Designing a minibinder against the molybdopterin synthase catalytic subunit

An isoleucine sits partway along a strand near the N-terminus of the bacterial molybdopterin synthase catalytic subunit, close to a helix. That strand and helix form the main site for a 63-residue minibinder. The structures here are computed, and every outcome comes from comparing modelled interfaces, with nothing measured.

Target sequence: MLVLTLDQITIQTEDFNVAQEHQCLLQDAPNIGAIVTFTGLVKEFTKDDNTSLFLEHYSTMTEKVLADIIQQAKQRWPIINSRIIHRIGHLQLGEQIVFVGANSPHRSDAFAACEFIIDFLKTEAPFWKKEITSEGESWVDAKESDRKTRERWYNFIESG

Starting binder: MKIDLDEFIEILRKLAENPLIEATVFVFPDYLDVQIRIFDPDDPSKYEDYEYEYPLEDGEVIL

A model of the two together, with the target as the first chain:
Amino acid sequence: MLVLTLDQITIQTEDFNVAQEHQCLLQDAPNIGAIVTFTGLVKEFTKDDNTSLFLEHYSTMTEKVLADIIQQAKQRWPIINSRIIHRIGHLQLGEQIVFVGANSPHRSDAFAACEFIIDFLKTEAPFWKKEITSEGESWVDAKESDRKTRERWYNFIESG
Amino acid sequence: MKIDLDEFIEILRKLAENPLIEATVFVFPDYLDVQIRIFDPDDPSKYEDYEYEYPLEDGEVIL
Repeated sequence: MLVLTLDQITIQTEDFNVAQEHQCLLQDAPNIGAIVTFTGLVKEFTKDDNTSLFLEHYSTMTEKVLADIIQQAKQRWPIINSRIIHRIGHLQLGEQIVFVGANSPHRSDAFAACEFIIDFLKTEAPFWKKEITSEGESWVDAKESDRKTRERWYNFIESG
Repeated sequence: MKIDLDEFIEILRKLAENPLIEATVFVFPDYLDVQIRIFDPDDPSKYEDYEYEYPLEDGEVIL
């Protein structure tokens, strides 16, 4: 009754094709009842007139955090396959920055799993964001992000 | 030894036809993380977890 589950995680500078990613979620997935996907876009920062973002990460640590988020979701909902793409590097207003997809036998589970992954990705994944404006560059939450990242990775290693 | 990613996944899928085996594959651009959970046949609440990493080059898994 148990089957193989396949989860793909990519952190990349290049854009991605939503239609191709949706097609991949259909493949090798018997008994799918629903596919839920989310595409996050770079949006205008209020009051700062920001023109672009630069994102950076610790590659190995970030990949493990994303995999752990998926594992946590799988403990709660029957996810058959999942996909995370997160971009890094220079991003302009309106560009795609993150894709999350999850499929499940049931609609409600696919929705819940996808939302859970998105929410935890936004709060747990160790990406550092630099806002680039006409007046210069400034890091957003870099110091707090670094502290949380180290603590989380330490606790993950101890519990694994 | 090299094996195409799709063929490797199919082998794992056949392995997971055993109801005591649960398999999860995390695919990253340059490697796989394969997680195998094997349940105790006499106690469904007990299991052992095994984790293996394999390089992935040009769509091929390096064993």

At the outset, the binder's second strand pairs with the target's through backbone hydrogen bonds, from binder Ala23, Val25 and Val27 to target Thr5, Asp7 and Ile9, the isoleucine above. Each design adds substitutions to the best binder so far, called the parent, and is compared with it.

1. Q: What does p.Asp33Gln do in the binder's third strand, where the aspartate only grazes target Lys64? A: Predicted binding is essentially unchanged, and the parent stays. The glutamine finds no lasting partner, and the salt bridge from binder Glu53 to target Lys64 disappears, which suggests that this charge pairing adds little.

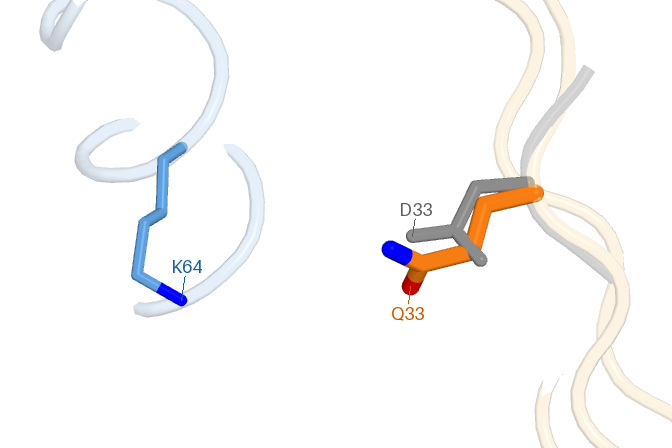
Close-up of p.Asp33Gln near target Lys64, with the old side chain in gray, the new one in orange and target residues in blue. Each close-up shows one of several predicted models, with close polar atoms joined by dashes; a bond that most other predictions lack is treated as absent in the text.

2. Q: How does p.Phe28Leu fare, replacing a loop ring that rests against target Ile9 and Glu63? A: It ranks about level and is not kept. Leucine reaches the same residues, so a smaller nonpolar side chain seems adequate. Nearby contacts shuffle: binder Pro29 now meets target Glu63, while binder Tyr31 loses its hydrogen bond to it.

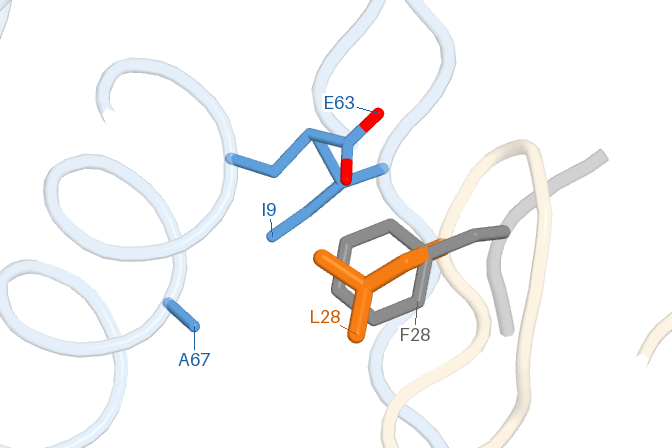
Close-up of p.Phe28Leu with target Ile9, Glu63 and Ala67.

3. Q: What follows from p.Thr24Ser in the pairing strand, where the threonine hydrogen-bonds to target Thr5? A: Predicted affinity is much higher, and this becomes the parent. Serine keeps that bond and adds one to Lys74 on the target's helix. Without threonine's methyl group, the hydroxyl may be freer to sit between strand and helix.

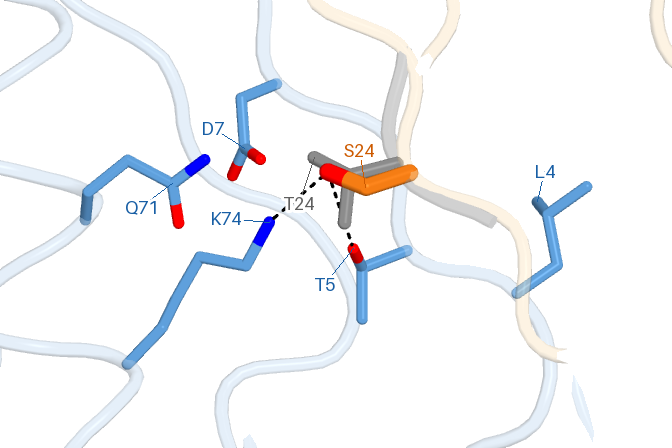
Close-up of p.Thr24Ser with target Leu4, Thr5, Asp7, Gln71 and Lys74.

4. Q: In the parent, binder Ala23 pairs with the backbone of target Val3 and Thr5 and leans on target Leu4, so what comes of p.Ala23Ile? A: The design ranks about the same and is set aside. Isoleucine makes the same contacts. There is evidently room for a branched side chain, though the extra carbon brings no clear benefit.

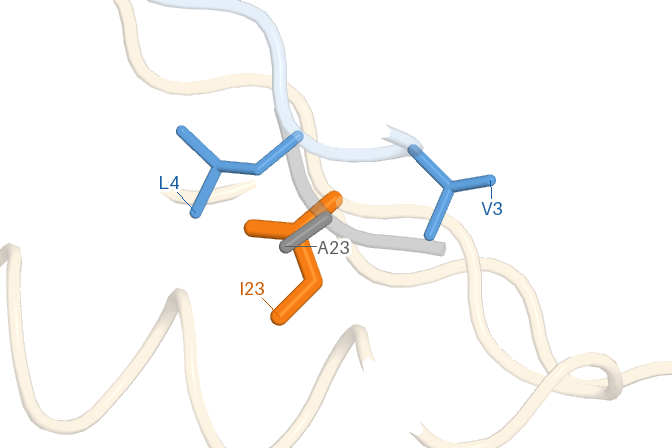
Close-up of p.Ala23Ile with target Val3 and Leu4.

5. Q: What about p.Pro29Asn, in the loop just past the pairing strand, where the proline lies against target Thr10? A: Predicted binding is improved, and the substitution carries forward. Asparagine holds that contact and adds a hydrogen bond to the backbone of target Ile11. Proline has no hydrogen-bond donor, so the gain plausibly comes from extending the polar contacts along the target's strand.

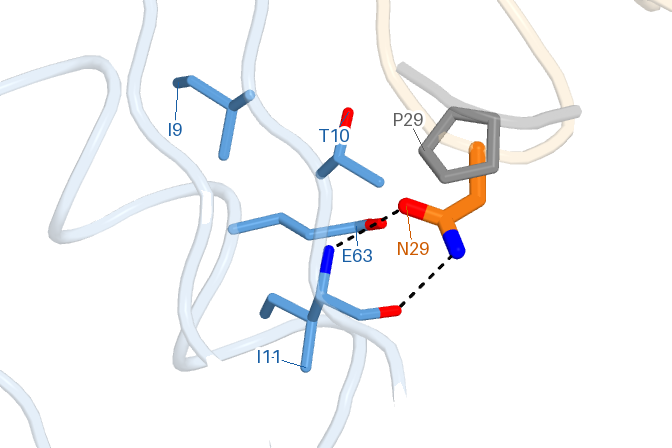
Close-up of p.Pro29Asn with target Ile9, Thr10, Ile11 and Glu63.

6. Q: What is the effect of p.Val27Ala, given that this strand valine pairs with target Asp7 and Ile9 and sits against target Gln8? A: It ranks lower and is dropped. Alanine keeps the same partners, although binder Ala23 slips off target Leu4. Valine's greater bulk and preference for strands may matter, but the local contacts do not settle it.

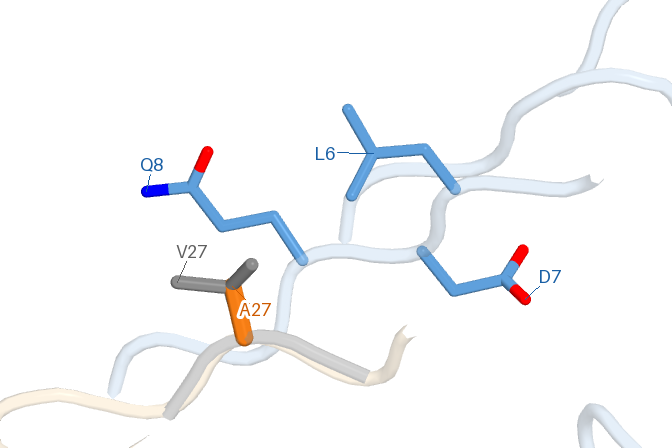
Close-up of p.Val27Ala with target Leu6, Asp7 and Gln8.

7. Q: How does p.Ile21Leu/p.Val27Leu/p.Glu53Gln compare, when binder Ile21 brushes target Val3, Val27 lies against target Gln8, and Glu53 in the fourth strand forms a salt bridge with target Lys64? A: Predicted affinity is lower, so the parent stands. Binder Leu27 keeps valine's contacts, but Leu21 and Gln53 make no stable ones. Binder Arg13 also loses a hydrogen bond to the backbone of target Asp28. No single substitution can be blamed.

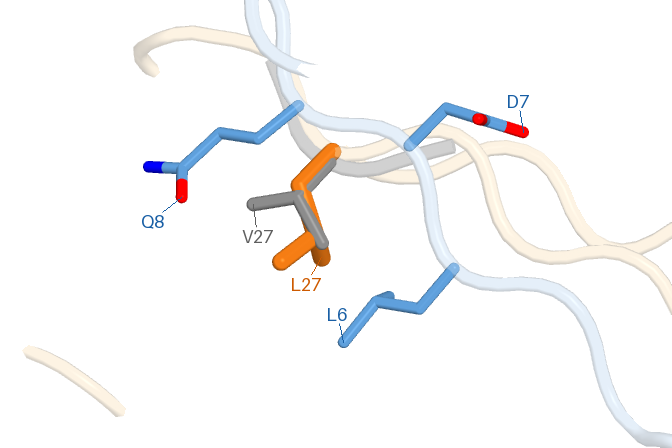
Close-up of p.Val27Leu with target Leu6, Asp7 and Gln8.

8. Q: What happens with p.Ser24Phe/p.Phe28Tyr/p.Glu53Trp, which replaces the serine bonded to target Thr5 and Lys74, the ring on target Ile9, Glu63 and Ala67, and the partner of target Lys64? A: Predicted binding is sharply reduced, and none is kept. Binder Tyr28 preserves the packing, while Phe24 and Trp53 merely skim their old partners. Losing the serine hydroxyl is a likely cause, given design 3, but is not tested alone.

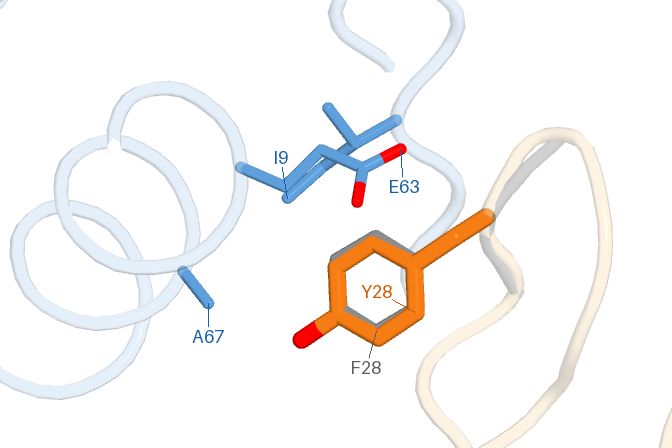
Close-up of p.Phe28Tyr with target Ile9, Glu63 and Ala67.

9. Q: Where does p.Arg13Glu lead, reversing the charge of a helix residue that lies on target Leu4 and hydrogen-bonds to the backbone of target Asp28? A: It ranks far lower and is discarded. Glutamate still meets target Leu4 but cannot donate the hydrogen bond, and binder Ala23 loses touch with that leucine. A negative charge near the target's aspartate probably adds repulsion.

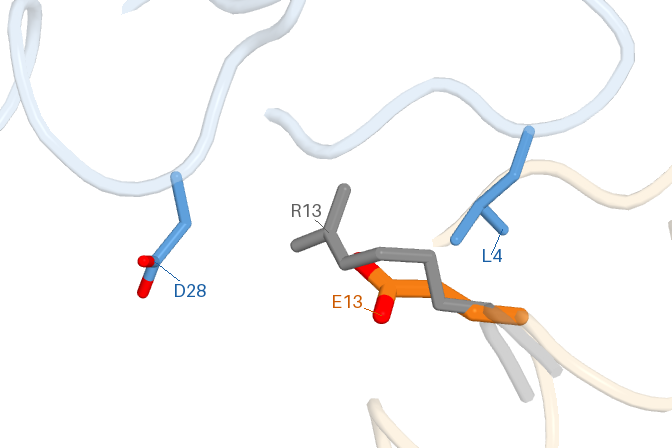
Close-up of p.Arg13Glu with target Leu4 and Asp28.

10. Q: What does p.Asp6Lys do in the same helix, where the aspartate has no regular contact with the target? A: Predicted binding is about unchanged, and the parent remains. Lysine also stays clear of the target. Binder Arg13 loses its bond to target Asp28 without evident cost, so the drop in design 9 may owe more to charge than to that bond.

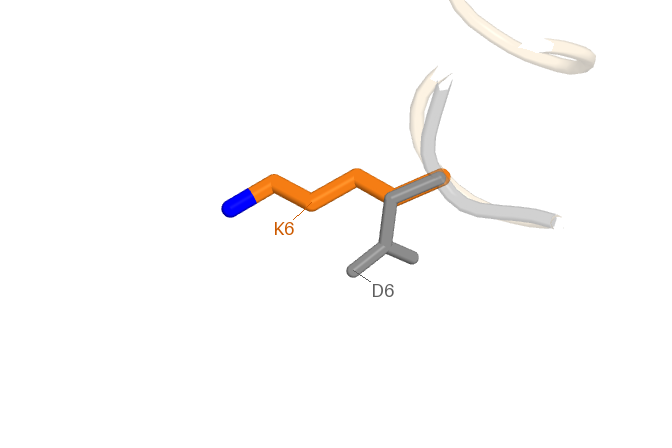
Close-up of p.Asp6Lys, with no target residue near enough to draw.

11. Q: How does p.Leu12Ile/p.Ser24Thr/p.Phe26Ile fare, when binder Leu12 in the helix grazes target Leu4, Ser24 bonds to target Thr5 and Lys74, and Phe26 spans target Asp7, Ile9, Ala67, Ile70 and Gln71? A: The combination ranks lower and is not adopted. Binder Ile12 still grazes the leucine, Thr24 loses the lysine, and Ile26 packs only against the target's strand. Undoing design 3 could explain the decline, though the other substitutions may contribute.

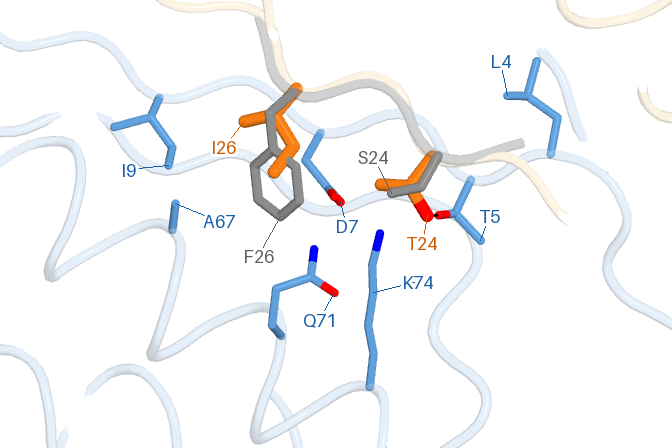
Close-up of p.Phe26Ile and p.Ser24Thr with target Leu4, Thr5, Asp7, Ile9, Ala67, Gln71 and Lys74.

12. Q: What comes of p.Arg13Tyr/p.Ala23Gln/p.Asn29Trp, which alters the arginine reaching target Leu4 and Asp28, the alanine beside target Leu4, and the asparagine on target Thr10 and Ile11? A: It ranks far below the parent, which stays. The binder cannot be placed reliably, so there are no new contacts to interpret. Disturbing both ends of the paired strand at once may be too much.

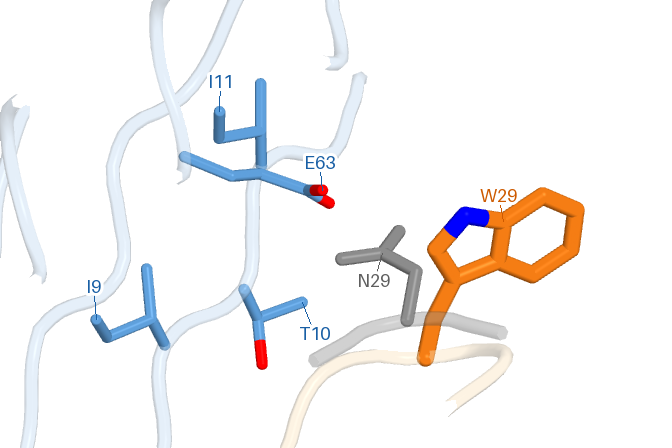
Close-up of p.Asn29Trp with target Ile9, Thr10, Ile11 and Glu63.

13. Q: And p.Ile21Val, early in the pairing strand, where the isoleucine just reaches target Val3? A: Predicted affinity holds about steady, and the parent is retained. Valine makes the same glancing contact, as suits a position on the fringe of the interface.

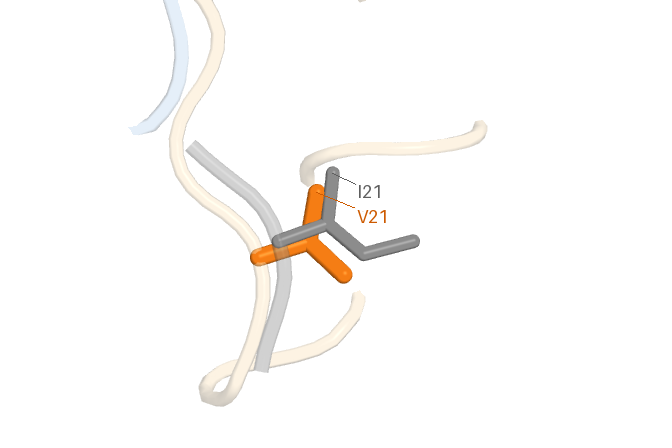
Close-up of p.Ile21Val, with no target residue near enough to draw.

14. Q: What results from p.Asp6Lys/p.Ala23Ile/p.Phe26Val, changing the aspartate clear of the target, the alanine on target Leu4, and the ring spanning the target's strand and helix? A: Predicted affinity is higher, and all three enter the new parent. Binder Lys6 stays out of contact, Ile23 keeps alanine's partners, and Val26 only brushes target Asp7, Ile9 and Ala67. The contacts do not explain the gain. The first two substitutions were neutral separately, which hints at the valine, but a joint effect is also possible.

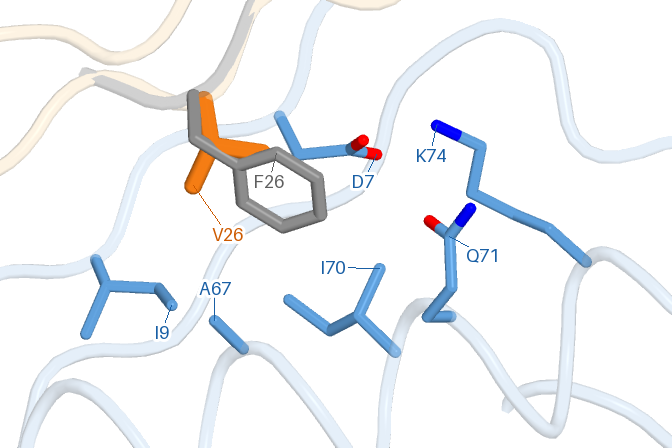
Close-up of p.Phe26Val with target Asp7, Ile9, Ala67, Ile70, Gln71 and Lys74.

15. Q: How does p.Pro19Glu/p.Val27Ala/p.Tyr31Arg compare, when binder Pro19 in a loop has no fixed partner, Val27 rests on target Gln8, and Tyr31 in the third strand skims target Glu63? A: It ranks about even and is not carried forward. Binder Glu19 grazes target Met1, Ala27 keeps valine's contacts, and Arg31 forms a salt bridge with target Glu63. That bridge might offset a cost of the alanine like the one in design 6.

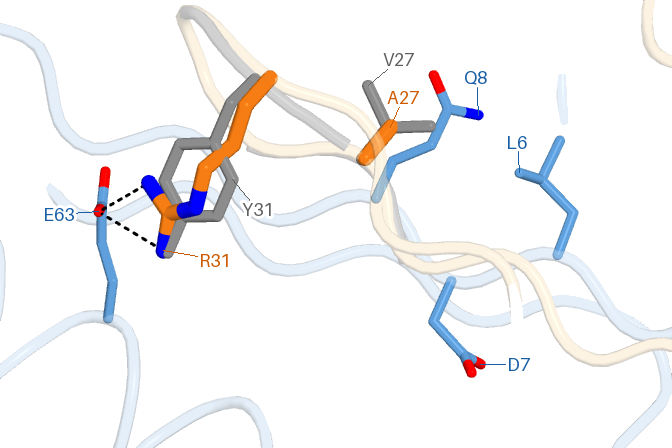
Close-up of p.Val27Ala and p.Tyr31Arg with target Leu6, Asp7, Gln8 and Glu63.

16. Q: What does p.Val25Gly do mid-strand, where the valine pairs with target Thr5 and Asp7 and covers target Leu6? A: Predicted binding is greatly reduced, and the valine stays. Glycine keeps the backbone bonds but has no side chain to cover the leucine, which binder Ile9 now touches instead. Lost nonpolar packing and a floppier strand are both likely costs.

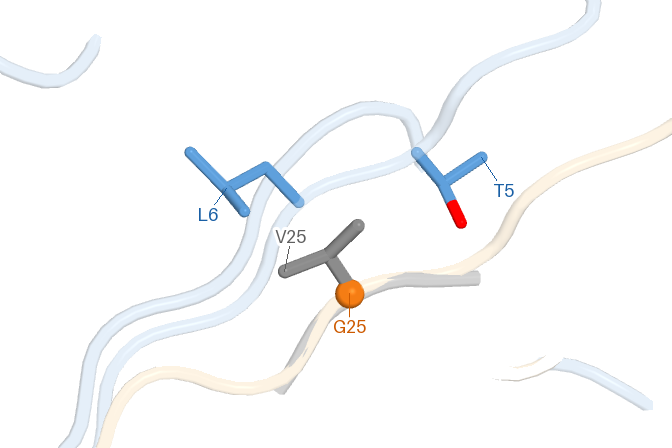
Close-up of p.Val25Gly with target Thr5 and Leu6.

17. Q: What about p.Ile23Gly/p.Val27Lys/p.Asn29Glu, replacing the residues that lie on target Leu4, Gln8 and Thr10, respectively? A: Predicted affinity is far lower, and the parent is kept. Binder Gly23 gives up the leucine, Lys27 keeps valine's contacts, and Glu29 only skims target Ile9, losing target Thr10 and Ile11. New contacts elsewhere, including binder Ser24 with target Gln71, apparently fail to compensate. The loss cannot be assigned to one substitution.

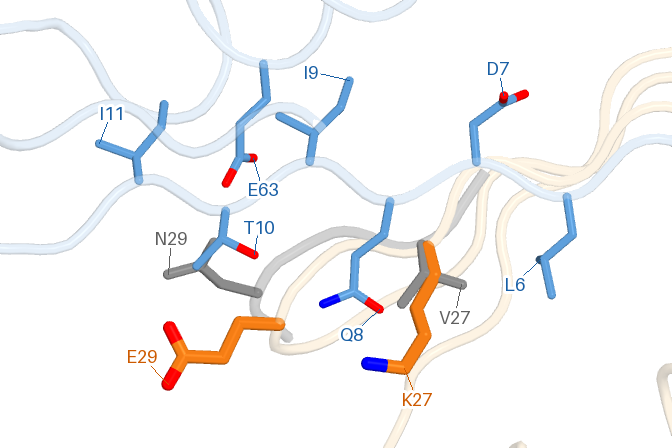
Close-up of p.Val27Lys and p.Asn29Glu with the target's strand from Leu6 to Ile11 and its Glu63.

18. Q: How does p.Val27Ala fare alone on the current parent, where the valine still pairs with target Asp7 and Ile9 and meets target Gln8? A: It ranks lower and is left out. Alanine again keeps the same partners, so the contacts give no explanation. The repeat supports the idea that the other substitutions in design 15 masked a cost.

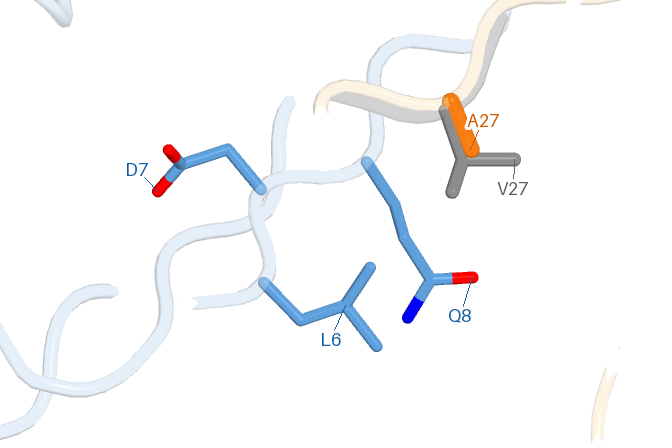
Close-up of p.Val27Ala with target Leu6, Asp7 and Gln8.

The overall best is design 14, which carries p.Asp6Lys/p.Ala23Ile/p.Thr24Ser/p.Phe26Val/p.Pro29Asn. It ranks far higher than the starting binder, and its interface is predicted with confidence.

Final binder: MKIDLKEFIEILRKLAENPLIEISVVVFNDYLDVQIRIFDPDDPSKYEDYEYEYPLEDGEVIL

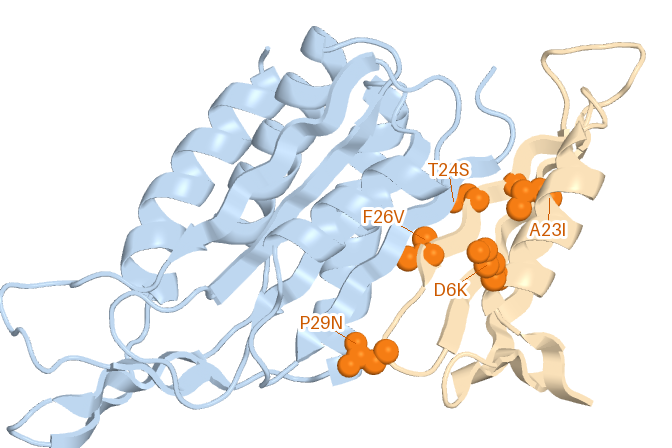
The whole final complex, with the target in pale blue, the binder in pale orange and side chains that differ from the start as orange spheres.

For this target, the predictions favor a binder strand that pairs with the backbone from target Val3 to Ile9. Binder position 23 takes alanine or isoleucine against target Leu4, position 25 needs nonpolar bulk such as valine over target Leu6, and position 27 prefers valine to alanine beside target Gln8.

They also favor well-placed polar groups: serine at binder position 24 for target Lys74, asparagine at 29 for the backbone of target Ile11, and arginine at 13 near target Asp28. Binder position 28 accepts phenylalanine or leucine against target Ile9 and Glu63, while 26 does not need a large ring. Binder positions 6, 21 and 33 tolerate the single substitutions tried.

The modelled results argue against glycine in the pairing strand, side chains bulkier than serine at binder position 24, and negative charge at 13. Binder Asp30 remains close to the like-charged target Glu63, a possible repulsion that no design tests.